Nanobody design against an ArnR1-like winged helix-turn-helix protein

The target was an ArnR1-like winged helix-turn-helix domain-containing protein from Peptococcaceae bacterium BRH_c8a.

Target sequence: MACINPDGTLTRPGRSILEAMRQPAPLNQVSTGSGVPLYRVRSVIRELLVAELAYADGELYQVTEKGIEKLDS

Starting nanobody, numbered sequentially along the chain: QVQLQESGGGLVQPGGSLRLSCAASGSISSIFAMGWYRQVPGKERELVATIMDTGRTLFADSARGRFTISRGNAKNTVYLQMNNLKPEDTAVYYCWSLSETDTVRRTWGQGTQVTVSS

All structures and binding effects described here were predicted by computer, and none was measured.

Step 1 combined F32->W in the nanobody's CDR1 with R106->L in CDR3. F32 lay against target R46 and V50, and R106 hydrogen-bonded to the V50 backbone. The variant was far less likely to bind, by the model, and was dropped. It had no reliable bound position. Extra bulk or the loss of hydrogen bonding could have been responsible.

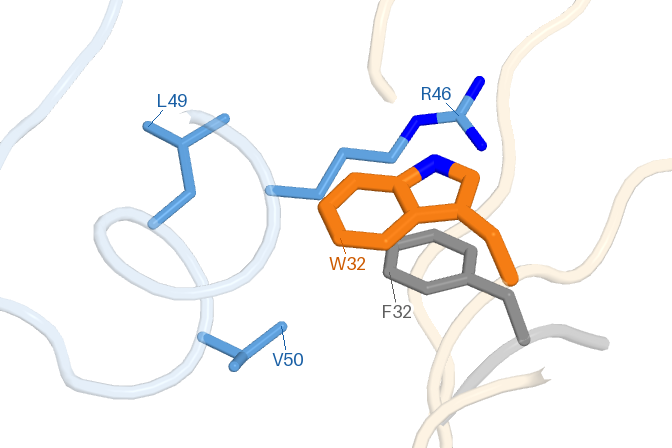
F32->W near target R46, L49 and V50, with the old side chain gray, the new one orange and target residues blue. The close-ups each come from a single predicted structure, whose polar contacts are dashed; some don't hold up in repeat predictions, and the text doesn't count them.

Step 2 made R56->M in CDR2, where arginine formed a salt bridge with target E47 and a hydrogen bond to the I4 backbone. Predicted affinity hardly moved, and the change was not kept. Methionine rested against E47, which binder M52 now also reached, so packing may have compensated for the lost polar bonds.

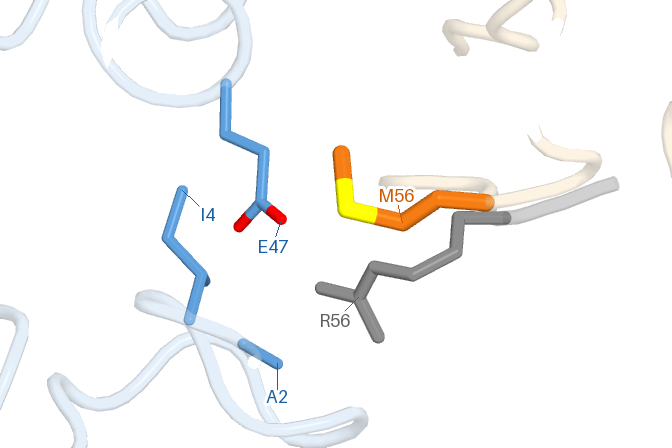
R56->M near target A2, I4 and E47.

In step 3, S29->D replaced a CDR1 serine that had no consistent contact with the target. The change was expected neither to help nor to hurt, and serine stayed. Aspartate also lacked a partner, which probably explains the indifference.

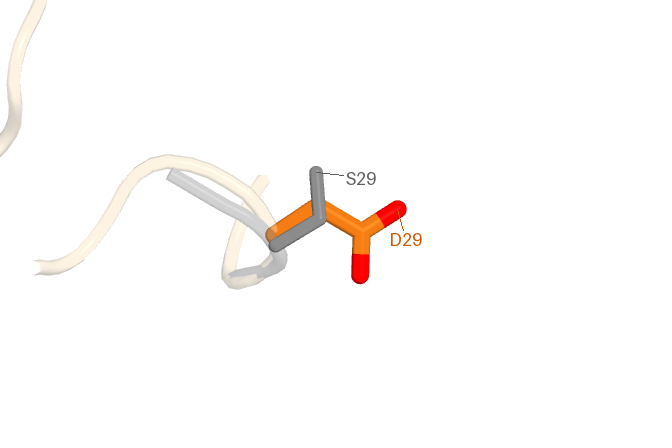
S29->D, with no target residue close enough to draw.

Step 4, R106->G, removed the side chain bonded to the backbone of target V50. Predicted affinity was lower, so arginine remained. Glycine made no lasting contact, and binder F32, A33 and L47 lost packing around target V50 and A51, while M52 and L58 gained some. The missing bond or glycine's flexibility may have loosened this arrangement.

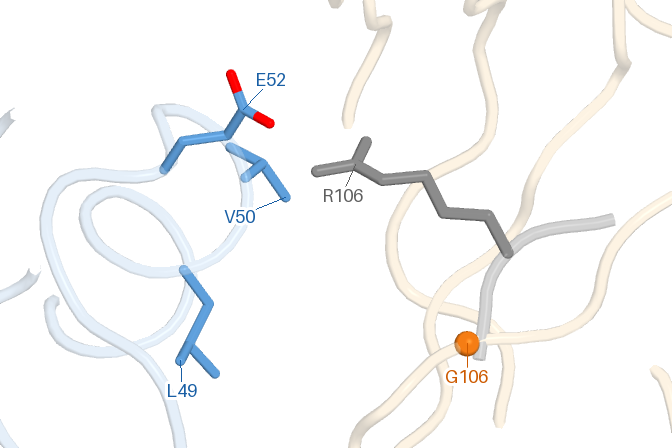
R106->G near target L49, V50 and E52.

Step 5 tried L98->E in CDR3, where leucine sat against target V50. The variant was less likely to bind, by the model, and was discarded. It could not be placed on the target with confidence. Pressing a carboxylate against valine would strip away its water without supplying a polar partner, a plausible reason for the loss.

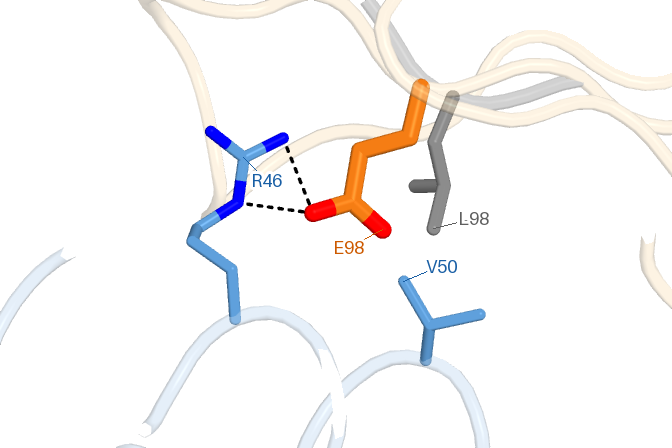
L98->E near target R46 and V50.

Step 6 made M52->L at a CDR2 position touching target R46 and V50. Predicted affinity was about the same, and methionine stayed. Leucine gave up R46 but retained V50, suggesting that nonpolar contact with the valine was the more important job.

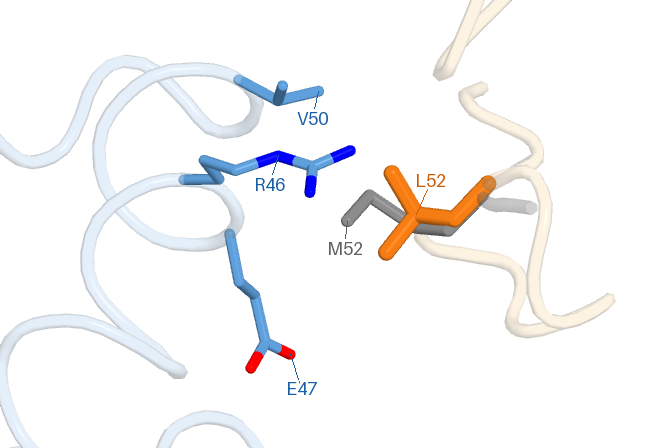
M52->L near target R46, E47 and V50.

In step 7, W96->M replaced a tryptophan at the base of CDR3 that leaned on target V50. Predicted affinity was much higher, and this became the working design. Methionine had no regular target contact. Binder M52 reached target E47 and L58 reached V50 and A51, while F32 and A33 left V50 and L47 left A51. Removing the large ring may have let the nanobody settle better, but the same shifts had accompanied the loss in step 4, so they alone do not explain the gain.

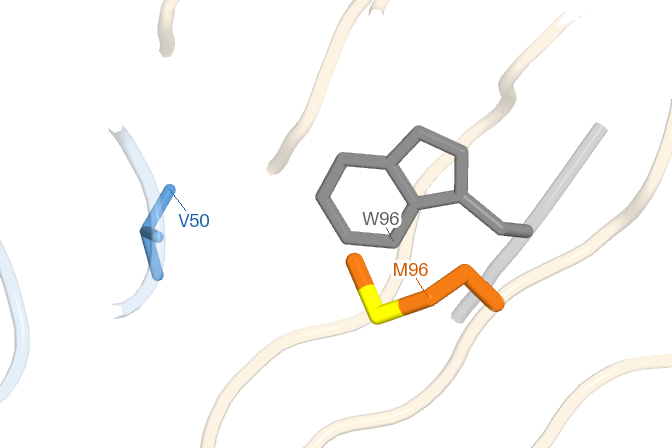
W96->M near target V50.

Step 8 paired F32->Y with T50->W in CDR2. Binder F32 now touched only target R46, and T50 touched V50. Together the changes were expected to hurt greatly, and neither was kept. Both new rings retained the old partners, but binder L58 lost target V50 and A51, and L98 lost a contact with L49. Tryptophan may have wedged the surfaces apart, although tyrosine's share could not be separated.

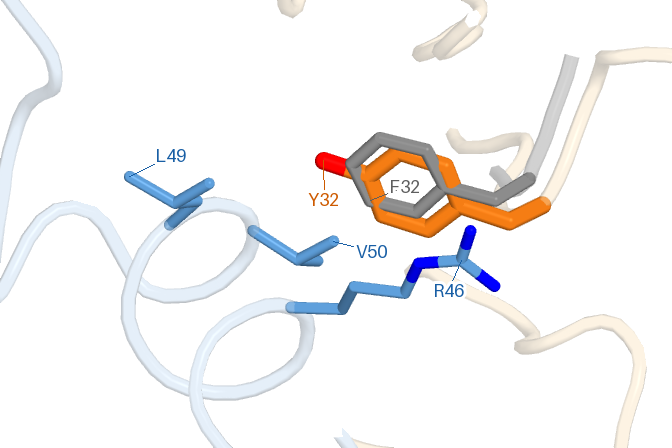
F32->Y near target R46, L49 and V50.

Step 9 brought together R56->M, L58->V and T103->I. In CDR2, R56 packed and paired its charge with target E47, and L58 covered V50 and A51, while T103 in CDR3 touched target G58. The variant was more likely to bind, by the model, and all three changes entered the working design. M56 lay against E47, V58 kept only A51, and I103 met target L49, which binder L98 no longer touched. The isoleucine-leucine contact was a chemically attractive explanation, but no change could be credited individually.

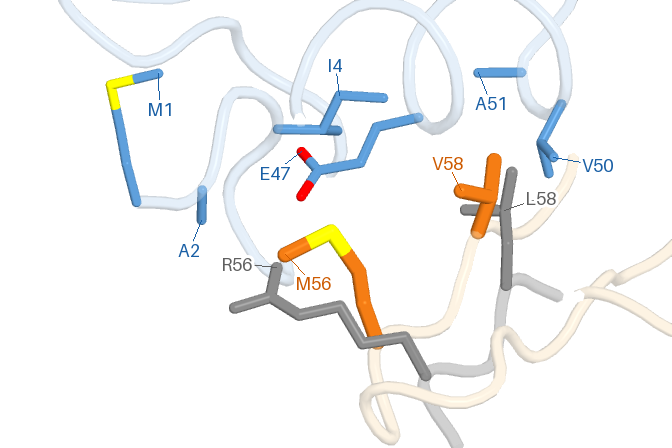
R56->M and L58->V near target M1, A2, I4, E47, V50 and A51.

Step 10 combined T50->D, M52->I and E100->D. Binder T50 touched target V50, M52 spanned R46, E47 and V50, and E100 in CDR3 formed a salt bridge with R46. Predicted affinity was far lower, and the set was rejected. No dependable binding arrangement emerged. A charge beside V50 was suspect, as in step 5, but isoleucine's branching or the shorter acid at position 100 could also have contributed.

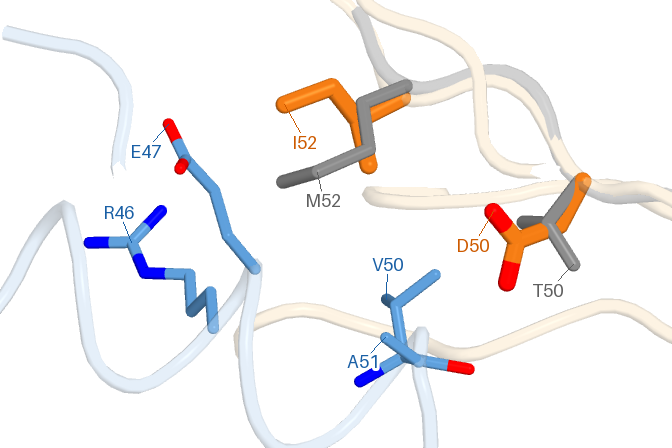
M52->I and T50->D, overlaid on the working design's pose, near target R46, E47, V50 and A51.

Step 11 made V58->F and D102->I. Binder V58 touched target A51, whereas D102 in CDR3 had no stable partner. The pair was expected to help and joined the working design. F58 covered both V50 and A51, and I102 grazed target E59. The nanobody also shifted: M56 reached target M1, E100 added a salt bridge with R42, and I103 moved from L49 to G58. Fuller nonpolar coverage, the added bridge or removal of an acid near E59 might each have helped.

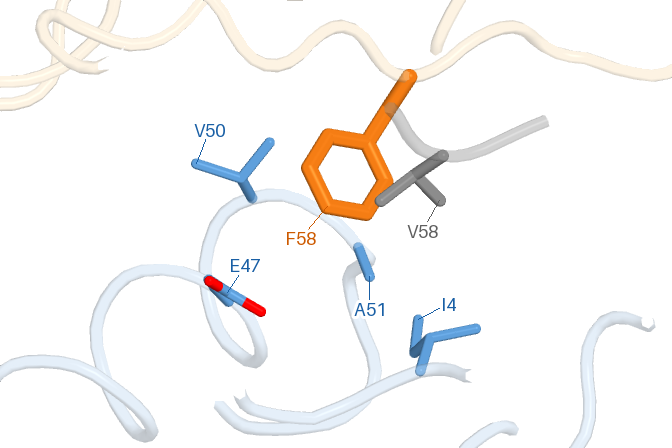
V58->F near target I4, E47, V50 and A51.

In step 12, L98->M and I102->E altered the leucine on target V50 and the isoleucine brushing E59. Predicted affinity was essentially unchanged, as was the working design. M98 touched both L49 and V50, while E102 made no persistent contact. Methionine apparently preserved the nonpolar role, and position 102 seemed able to tolerate an acid.

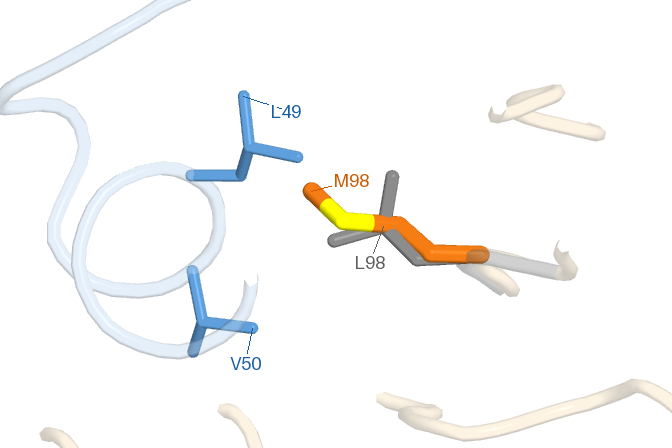
L98->M near target L49 and V50.

Step 13 tried S29->D, M56->R and E100->F. Binder S29 was still free of the target, M56 touched M1 and E47, and E100 bridged to both R42 and R46. This variant was less likely to bind, by the model, and was set aside. D29 found no partner, R56 regained its bonds to I4 and E47, and F100 lay against both arginines without offering them a countercharge. Since swaps at 29 and 56 had been neutral alone, the lost salt bridges were the likeliest cause, though this was not tested separately.

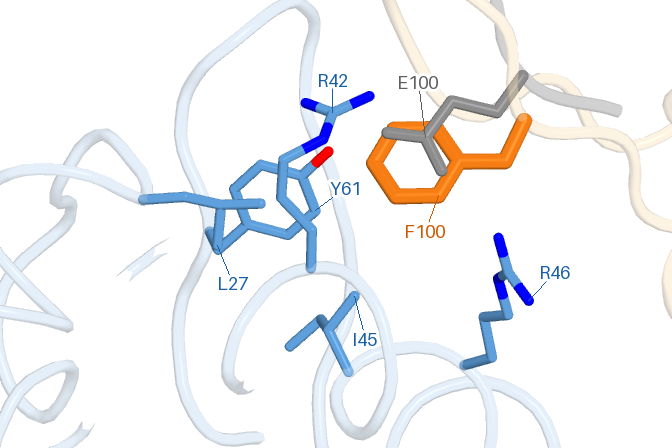
E100->F near target L27, R42, I45, R46 and Y61.

Step 14 combined F58->Y, L98->I and I102->L. Binder F58 covered target V50 and A51, L98 touched V50, and I102 only skimmed E59. By the model, binding was about as likely as before, and the changes were left out. Y58 added target M1 and L102 settled against E59, but I98 scarcely reached V50 and binder E100 lost its packing against R46. Small gains and losses may have cancelled.

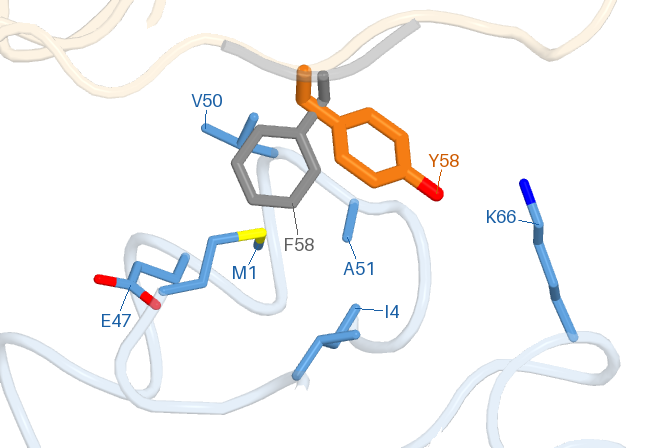
F58->Y near target M1, I4, E47, V50, A51 and K66.

Step 15, M52->H, replaced the methionine spanning target R46, E47 and V50. The change was expected to hurt severely and was not adopted. Histidine made only marginal contact with all three. Its rigid, polar ring probably could not fill a space that suited methionine and, earlier, leucine.

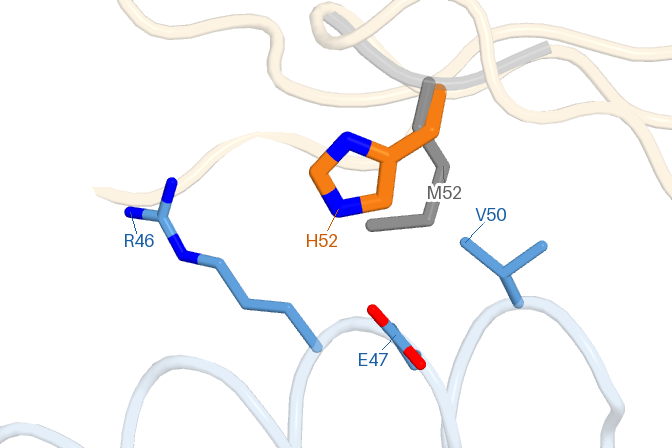
M52->H near target R46, E47 and V50.

Step 16 made D53->E in CDR2. The aspartate, initially salt-bridged to target R46, by now hardly reached it. Predicted affinity stayed level, so aspartate was retained. The longer glutamate restored the bridge, perhaps to little effect because binder E100 already paired with R46.

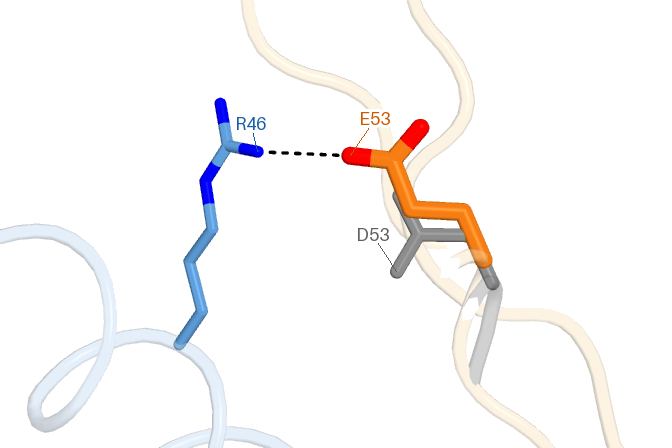
D53->E near target R46.

In step 17, R106->K replaced an arginine that now only brushed target L49. The change made no real difference to predicted affinity and was not taken up. Lysine had no settled contact, but with the original backbone bond already gone, there was probably little to lose.

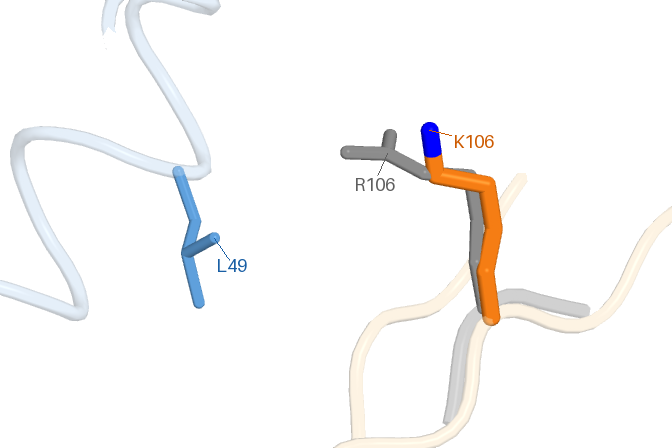
R106->K near target L49.

The best design came from step 11 and carried R56->M, L58->F, W96->M, D102->I and T103->I relative to the start. Its predicted affinity was far higher than the starting nanobody's, and its interface was modelled with confidence.

Final nanobody: QVQLQESGGGLVQPGGSLRLSCAASGSISSIFAMGWYRQVPGKERELVATIMDTGMTFFADSARGRFTISRGNAKNTVYLQMNNLKPEDTAVYYCMSLSETIIVRRTWGQGTQVTVSS

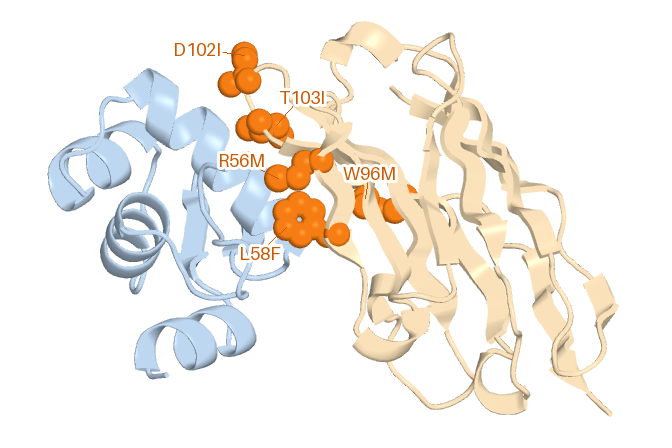
The whole final complex, with the target pale blue, the nanobody pale orange and side chains that differ from the start as orange spheres.

The predictions favored a close, largely nonpolar fit around target V50 and A51. Binder T50 supplied a small uncharged side chain, with methionine or leucine at 52, an aromatic ring at 58 and an aliphatic chain at 98. At 96, methionine was strongly preferred to tryptophan. Beside this core, the favored design placed an acid, E100, against target R42 and R46. Further contacts, not individually shown to be necessary, came from binder F32 on target R46, Y37 hydrogen-bonding to E52, M56 on M1 and E47, I103 on G58 and E59, and V104 on L49, A56 and Y61.

The predictions argued against an acid at binder position 98, histidine at 52 and, in the starting design, glycine at 106. Larger rings at 32 or 50, an acid at 50 and loss of the long acid at 100 also warranted caution, although these were tried only in combinations. Salt bridges from positions 53 and 56 brought no evident predicted advantage, so fit around target V50 appeared to matter more than pairing every available charge.